Interviewer: An isoleucine on a strand of the target, tRNA-specific adenosine deaminase, offers both its side chain and its backbone to a helical minibinder of 94 residues.

The target sequence is: MTDELFMHEALALAKKANENNEVPIGAVLVKENEIVGHGFNEPITLNDPTAHAEILALRNAAKRVGNYRLVDTTLYVTLEPCAMCVGAMIQARIKRLVFGAFDPRAGAVESVFQLLNEPRLNHRIVWTSGVIAEACAEPLKAFFRARR

The starting binder is: DFADIDWEKEDEVTAQVKLVNAILKLLFSSKSDEEAVERLEKEQEVQREILKEAVERAEKSGDKKKAKRLKRSQSTTEELFEHIIALAEERAKQ

Predicted structure:
């Protein structure tokens, strides 16, 4: 199954964020088994509160494709998306979301909110949660422990 | 395509994404999983040599930051090839 492969690549990007002293979250956007966009968490580095891994991956892909609509794509992200990133995925018209670790503090898919279940939204995203969840959670746990 | 990866000029993330895409293209364009394993092992050796020479050039020039980046790419590249080869070998048993 290629979901684990792409999530492992998202996890490798999370480690790049960690090297930059950013919360270790990574994302890749895939179309037809090809990574067409990628990003890792950079809000401190870029002085940009919207510079989450998901947002940067969507922007990266949109620039490469030349279109903000990213139909028939799957977004892989190591941590459950927040409400901002769910909104961005809906605007981008992605088909599917895969995430690793759950975010009990800000997760907008299953934890704090269930935004993808809202029937009044004009776009439906299917999702899979918990793919290599422990591997995705471990860098996050290490990051926050080291900074107590 | 592996020929599109310029390890020395491109940033680490761009090179990594190109590598992943090239490996997957090779895997899915192969006639069988056995052929995929053979092709992947050959390409692993090619990329290993390219990266070894790139590291040596960076060390010779005294560019420690570039040498460190390329050494990370060496390690990541080996791990990725080993992982994908193992997946292809498992599929070949089926």
């Amino acid at each position: 199954m290629t979901d684990e492969l792409f999530m492992h690549e998202a996890l490798a990007l999370a480690k790049k964020a960690n090297e930059n002293n950013e919360v270790p979250i990574g994302a890749v956007l895939v179309k037809e088994n090809e990574i067409v966009g990628h990003g890792f968490n950079e809000p401190i580095t870029l002085n940009d509160p919207t510079a989450h891994a998901e947002i940067l991956a969507l922007r990266n892909a949109a620039k490469r494709v030349g279109n903000y609509r990213l139909v028939d794509t799957t977004l892989y992200v190591t941590l459950e998306p927040c409400a901002m990133c769910v909104g961005a995925m809906i605007q981008a018209r992605i088909k599917r979301l895969v995430f690793g670790a759950f975010d009990p503090r800000a997760g907008a898919v299953e934890s704090v909110f269930q935004l993808l279940n809202e029937p009044r939204l004009n776009h439906r995203i299917v999702w899979t949660s918990g793919v290599i969840a422990e591997a995705c959670a471990e860098p996050l746990k290490a990051f926050f422990r080291a900074r107590r | 395509d592996f020929a599109d990866i310029d390890w020395e000029k491109e940033d680490e993330v761009t090179a990594q994404v190109k590598l992943v895409n090239a490996i997957l293209k090779l895997l899915f364009s192969s006639k069988s999983d056995e052929e995929a394993v053979e092709r992947l092992e050959k390409e692993q050796e090619v990329q290993r040599e390219i990266l070894k020479e790139a590291v040596e050039r960076a060390e010779k020039s005294g560019d420690k930051k570039k040498a460190k980046r390329l050494k990370r790419s060496q390690s990541t590249t080996e791990e990725l090839f080993e992982h994908i080869i193992a997946l292809a070998e498992e599929r070949a048993k089926q």

How is each mutation judged?

Designer: Against the parent, meaning the best design so far. Every structure here is predicted, and every binding outcome is inferred from those structures without any measurement.

Interviewer: Binder Q16, in helix 1, lies against target E9 and hydrogen-bonds to it. What does Q16G do?

Designer: It is predicted to bind worse, and the binder has no reliable placement. Glycine removes the side chain that reaches target E9 and tends to loosen helices, either of which could contribute.

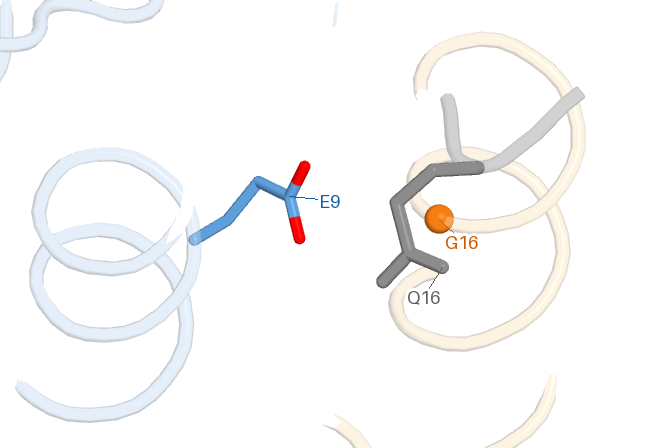
Q16G beside target E9, with the old side chain in gray, the new residue in orange and the target in blue. Throughout, dashed lines are the polar contacts of just the one model drawn; the description keeps to bonds found in a majority of the models.

Interviewer: And Q16N, with a shorter amide facing target E9?

Designer: That is computed to be favorable and becomes the parent. Binder N16 keeps the hydrogen bond without the packing, and binder E12 no longer sits close to target E19. Relief of that like-charge repulsion may be part of the gain.

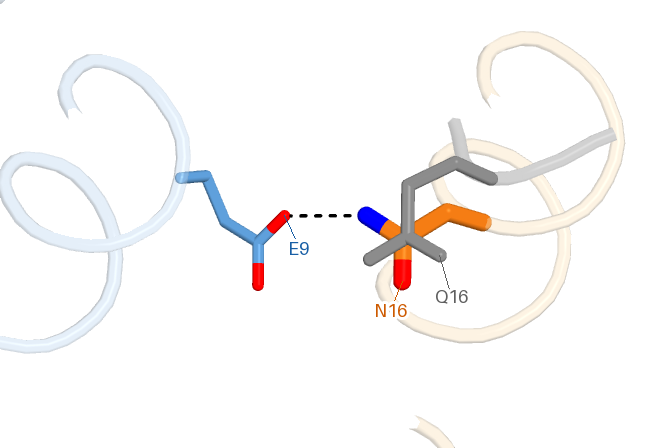
Q16N beside target E9.

Interviewer: Next come E12A, N21S and F28Y, all in helix 1. Binder E12 forms a salt bridge with target K16, and binder F28 rests on target N33. Binder N21 sits against target E34 and I35, hydrogen-bonding to the I35 backbone.

Designer: The modelled interaction gets much weaker, with no dependable pose. Alanine cannot form the salt bridge and serine may fall short of the strand, but their effects cannot be separated from the tyrosine's.

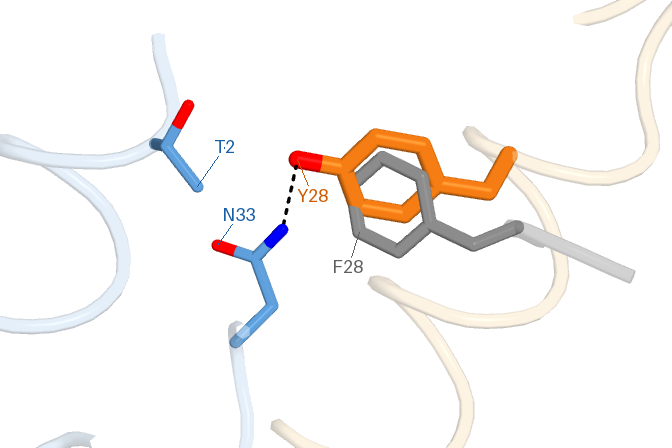
F28Y with target T2 and N33.

Interviewer: What about N16K, V20E and N21W? The two asparagines hydrogen-bond to target E9 and I35, and binder V20, also in helix 1, contacts both.

Designer: This variant is predicted to bind far worse, and its position is uncertain. Plausibly the glutamate is repelled by target E9, while tryptophan is too bulky beside the strand.

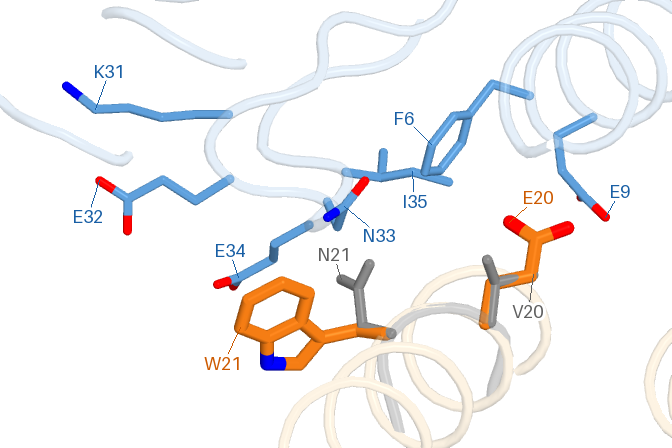
N21W and V20E laid onto the parent's pose, near target F6, E9, E34 and I35.

Interviewer: Another round combines E12Y, N21S and L87I. The first two positions hold target K16 and the strand, while binder L87, in helix 3, only grazes target M1.

Designer: The set is predicted to be strongly deleterious. No clear binding arrangement emerges, so I can only suspect that the lost charge and amide matter.

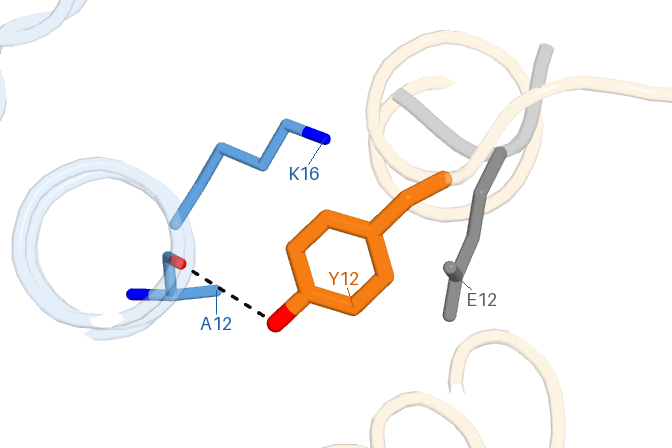
E12Y with target A12 and K16.

Interviewer: How do E12I, V20W and L87Q fare? They alter the bridge to target K16, the packing against target E9 and I35, and the light contact with target M1.

Designer: They are computed to be highly unfavorable, leaving the docking unresolved. Tryptophan may overfill the valine's space between the target's helix and strand, and isoleucine offers the target lysine no charge.

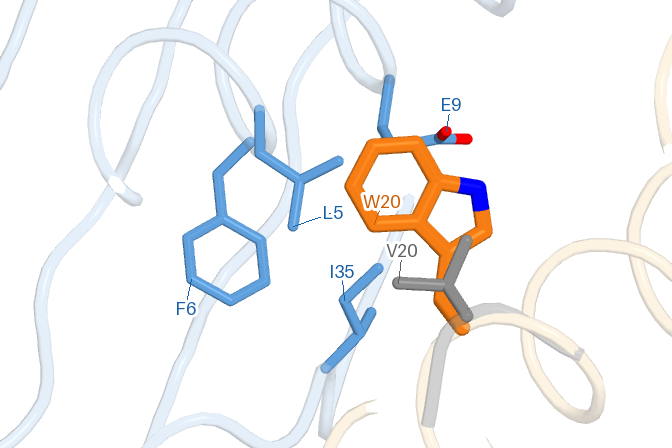
V20W laid onto the parent's pose, among target L5, F6, E9 and I35.

Interviewer: N21T comes alone, replacing the asparagine that touches target E34 and bonds to the I35 backbone. What happens?

Designer: Predicted binding is far worse, with no trustworthy pose. Here the loss belongs to binder position 21 alone. Threonine can hydrogen-bond, but it is shorter and branches close to the main chain, so the strand probably needs the reach and geometry of asparagine's amide.

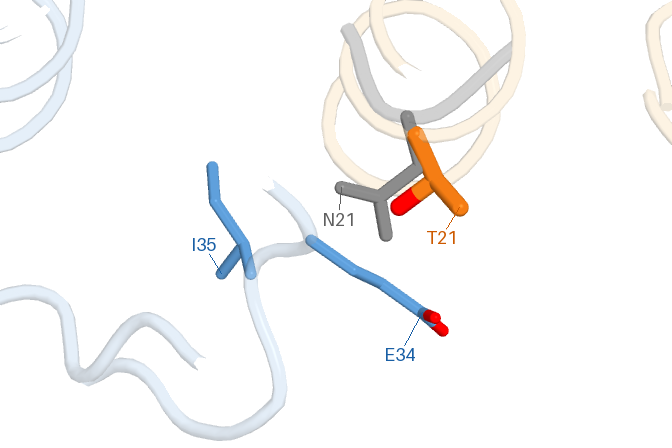
N21T laid onto the parent's pose, beside target E34 and I35.

Interviewer: F28V, I84V and L87V introduce three valines. The old residues meet target N33, L5 and, faintly, M1, respectively.

Designer: Together they make the modelled interaction much weaker, and the binder cannot be placed with confidence. Smaller side chains may leave gaps, and valine is a relatively poor helix former.

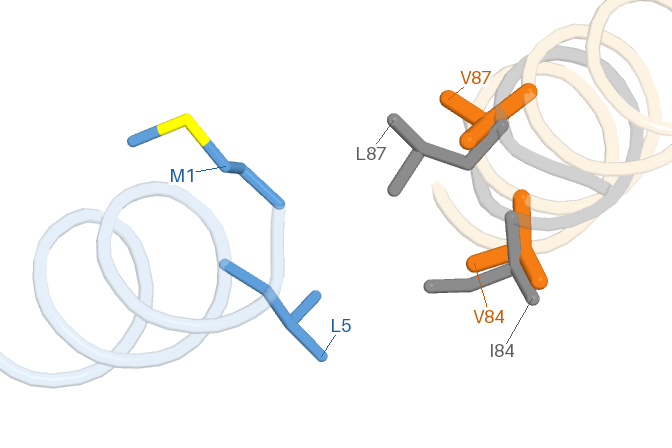
I84V and L87V laid onto the parent's pose, near target M1 and L5.

Interviewer: What if N21R puts a positive charge where asparagine meets target E34 and I35?

Designer: It is predicted to bind far worse, although binder R21 does form a salt bridge with target E34. The backbone hydrogen bond disappears and the binder shifts. Its V20 and I23 gain contact with target L5, but its E12, V13 and V17 lose target K16, L13 and H38, respectively. The new charge pair apparently cannot repay those losses.

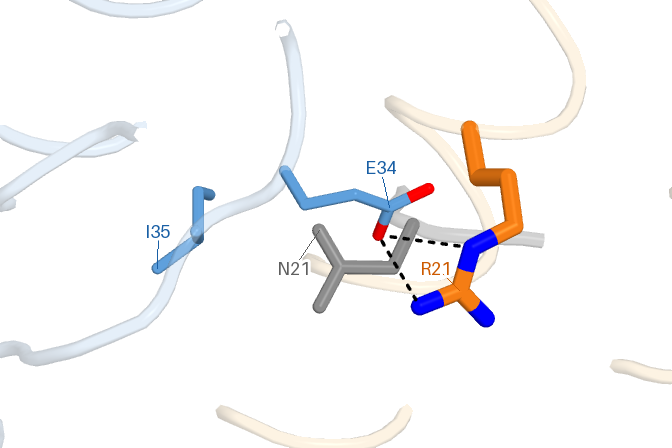
N21R beside target E34 and I35.

Interviewer: Consider E12W, V13Y and F28T. Binder V13 nestles among target L13, K16 and H38, while the other two meet target K16 and N33.

Designer: That combination is computed to be very unfavorable, without a credible pose. Two neighboring aromatics might crowd a patch that fits valine, and the salt bridge is no longer possible.

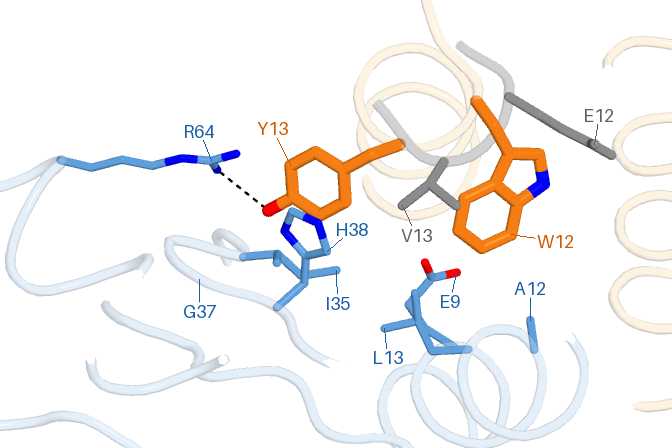
V13Y and E12W near target A12, L13, I35 and H38.

Interviewer: And N16F, L24R and F28L? Binder L24, in helix 1, lies against target L5 and F6, and the others contact target E9 and N33.

Designer: They are predicted to be severely deleterious, and the contacts cannot be read reliably. Arginine may bring an unpaired charge onto a hydrophobic patch, while the phenylalanine side chain cannot hydrogen-bond to target E9.

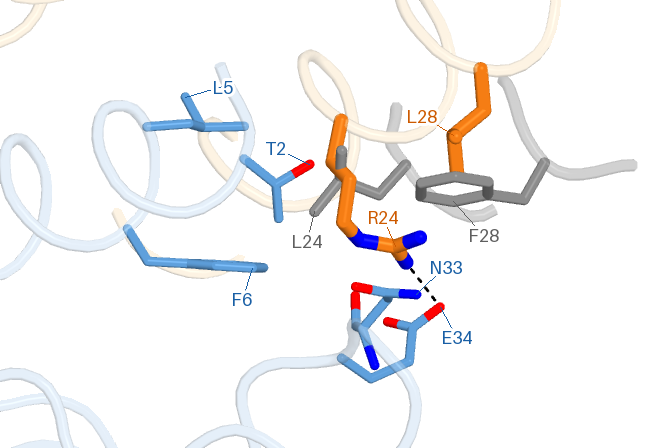
L24R and F28L near target L5, F6 and N33.

Interviewer: N16Q restores the original glutamine, alongside V20A and F28E. The parent's residues there touch target E9, I35 and N33.

Designer: The modelled interaction weakens sharply, and no pose is convincing. Undoing the earlier gain at binder position 16 may contribute, but this round cannot tell us what either other mutation does alone.

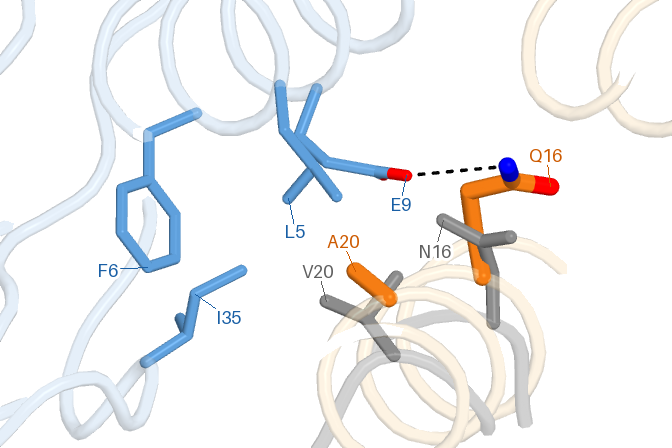
V20A and N16Q with target L5, F6, E9 and I35.

Interviewer: What about E12D, N16Q and N21A, at the polar links to target K16, E9 and the I35 backbone?

Designer: The variant is predicted to bind much worse. Binder D12 keeps the salt bridge, but its Q16 only brushes target E9, and its A21 has no lasting contact. The binder shifts, gaining packing at target L5 and F6 while its V17 leaves target H38. The resemblance to N21R suggests that the asparagine holds helix 1 in register.

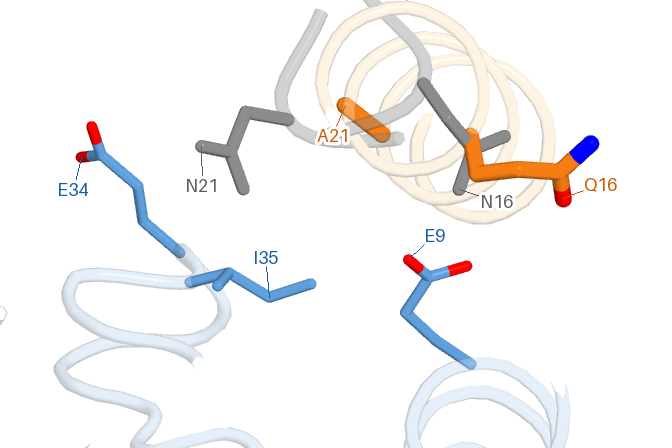
N21A and N16Q with target E9, E34 and I35.

Interviewer: Now L24A comes with H83N and E90K in helix 3. Binder L24 contacts target L5 and F6, binder H83 hardly reaches target L5, and binder E90 has no consistent partner on the target.

Designer: The modelled interaction gets much stronger, and this becomes the parent. Binder A24 still touches target F6, and its backbone now hydrogen-bonds to target N33. Binder N83 rests against target H8, while binder K90 makes no stable contact. Binder V20 gains target L5 and F6, and binder I23 also reaches that L5.

The bond from binder N16 to target E9 is lost, as is the packing of binder F28 against target N33, so neither seems essential. A smaller residue at position 24 may let helix 1 settle closer, though no single mutation can take the credit.

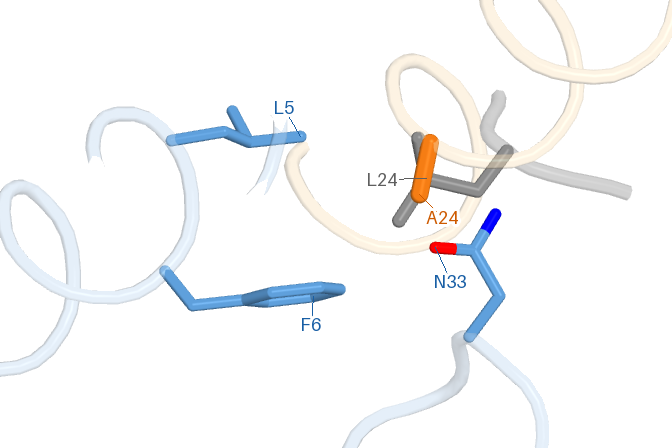
L24A with target L5, F6 and N33.

Interviewer: Then come F28K, R69S and I84M. Binder F28 now only skims target N33. In helix 3, binder R69 has no regular target contact, and binder I84 leans on target L5.

Designer: These are predicted to be beneficial, and all three are carried forward. Binder M84 spans target M1 and L5, whereas binder K28 still only skims target N33 and binder S69 remains unengaged. Methionine's flexible reach is a plausible explanation, although it is not tested alone.

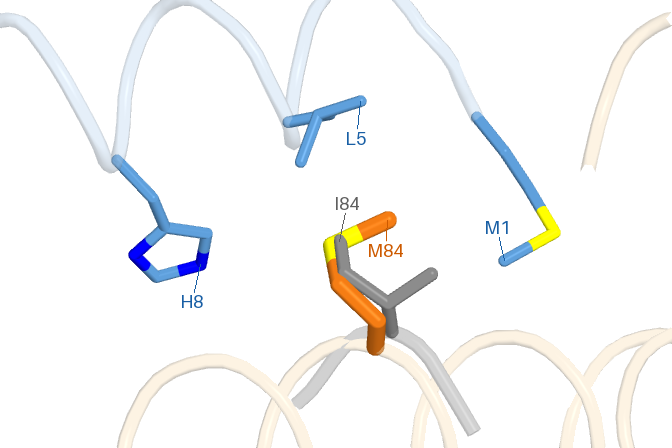
I84M with target M1, L5 and H8.

Interviewer: Binder V20 now touches target L5, F6, E9 and I35. What does V20A do by itself?

Designer: It is predicted to be about neutral, so the parent keeps valine. Alanine retains only the contact with target E9. Target H8 gains a hydrogen bond from binder N83 and loses its packing with binder L80. The new bond might compensate, but the contacts do not really explain why losing so much packing costs so little.

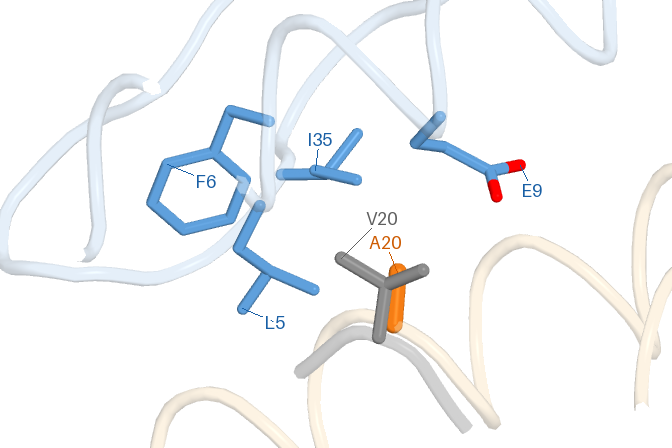
V20A among target L5, F6, E9 and I35.

Interviewer: How about N16G, I23R and D33L? Binder I23 lies on target L5, while binder N16 and D33, the latter in helix 2, make glancing contact with target E9 and M1.

Designer: The result is computed to be strongly unfavorable, with no well-defined pose. Charge beside target L5 and glycine within helix 1 are both reasonable suspects.

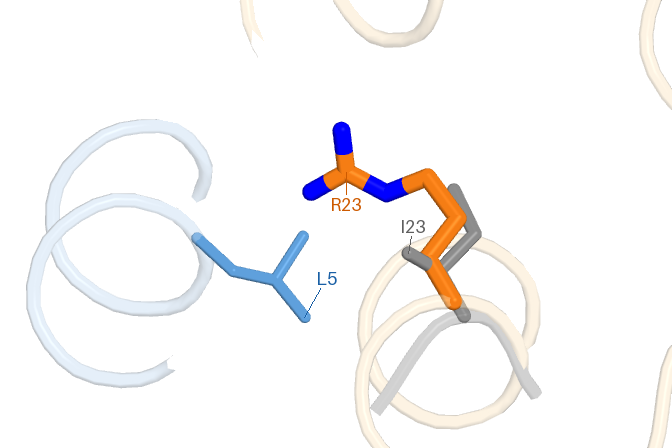
I23R laid onto the parent's pose, beside target L5.

Interviewer: And K25R, in helix 1, where the lysine just brushes target N33?

Designer: Predicted binding is essentially unchanged, and the parent stays. Binder R25 forms a salt bridge with target E34, but such a pair may gain little once the cost of displacing water and ordering a long side chain is paid.

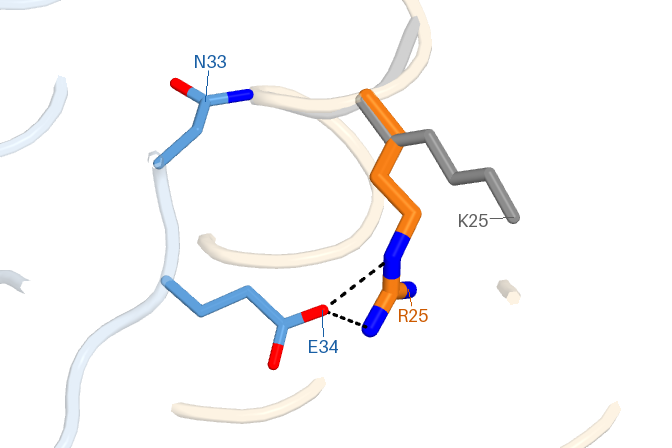
K25R with target N33 and E34.

Interviewer: Which design comes out best overall?

Designer: The one carrying Q16N, L24A, F28K, R69S, H83N, I84M and E90K. It is predicted to bind far better than the start, with a confidently modelled interface.

Its sequence is: DFADIDWEKEDEVTANVKLVNAIAKLLKSSKSDEEAVERLEKEQEVQREILKEAVERAEKSGDKKKAKSLKRSQSTTEELFENMIALAEKRAKQ

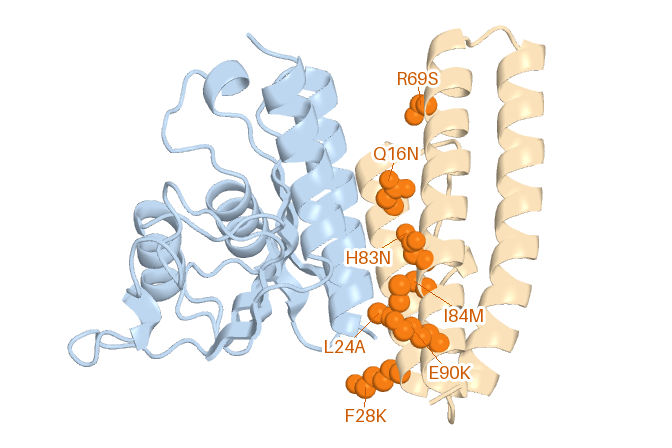
The whole final complex, with the target pale blue, the binder pale orange and side chains that differ from the start as orange spheres.

Interviewer: So what does this target want from a binder?

Designer: The predictions most clearly favor asparagine at binder position 21, hydrogen-bonded to the backbone of target I35. Around it they favor compact hydrophobic residues on helix 1: binder V13 and V17 against target H38, valine or alanine at 20, binder I23 on target L5, and binder A24 by target F6 and N33.

In helix 3, the preferred model covers target M1 and L5 with binder L80, M84 and L87, and places binder N83 against target H8. Acidic binder residues E12 and E79 pair with target K16 and K15, though their separate contributions are untested.

The predictions argue against replacing binder N21 or putting glycine at 16. Less certainly, since those mutations come in groups, they disfavor large aromatics at binder positions 12, 13 and 20, and charges at 20, 23 and 24. Neither added salt bridge to target E34 improves predicted binding, so the models seem to favor a close hydrophobic fit anchored by the hydrogen bond to the strand.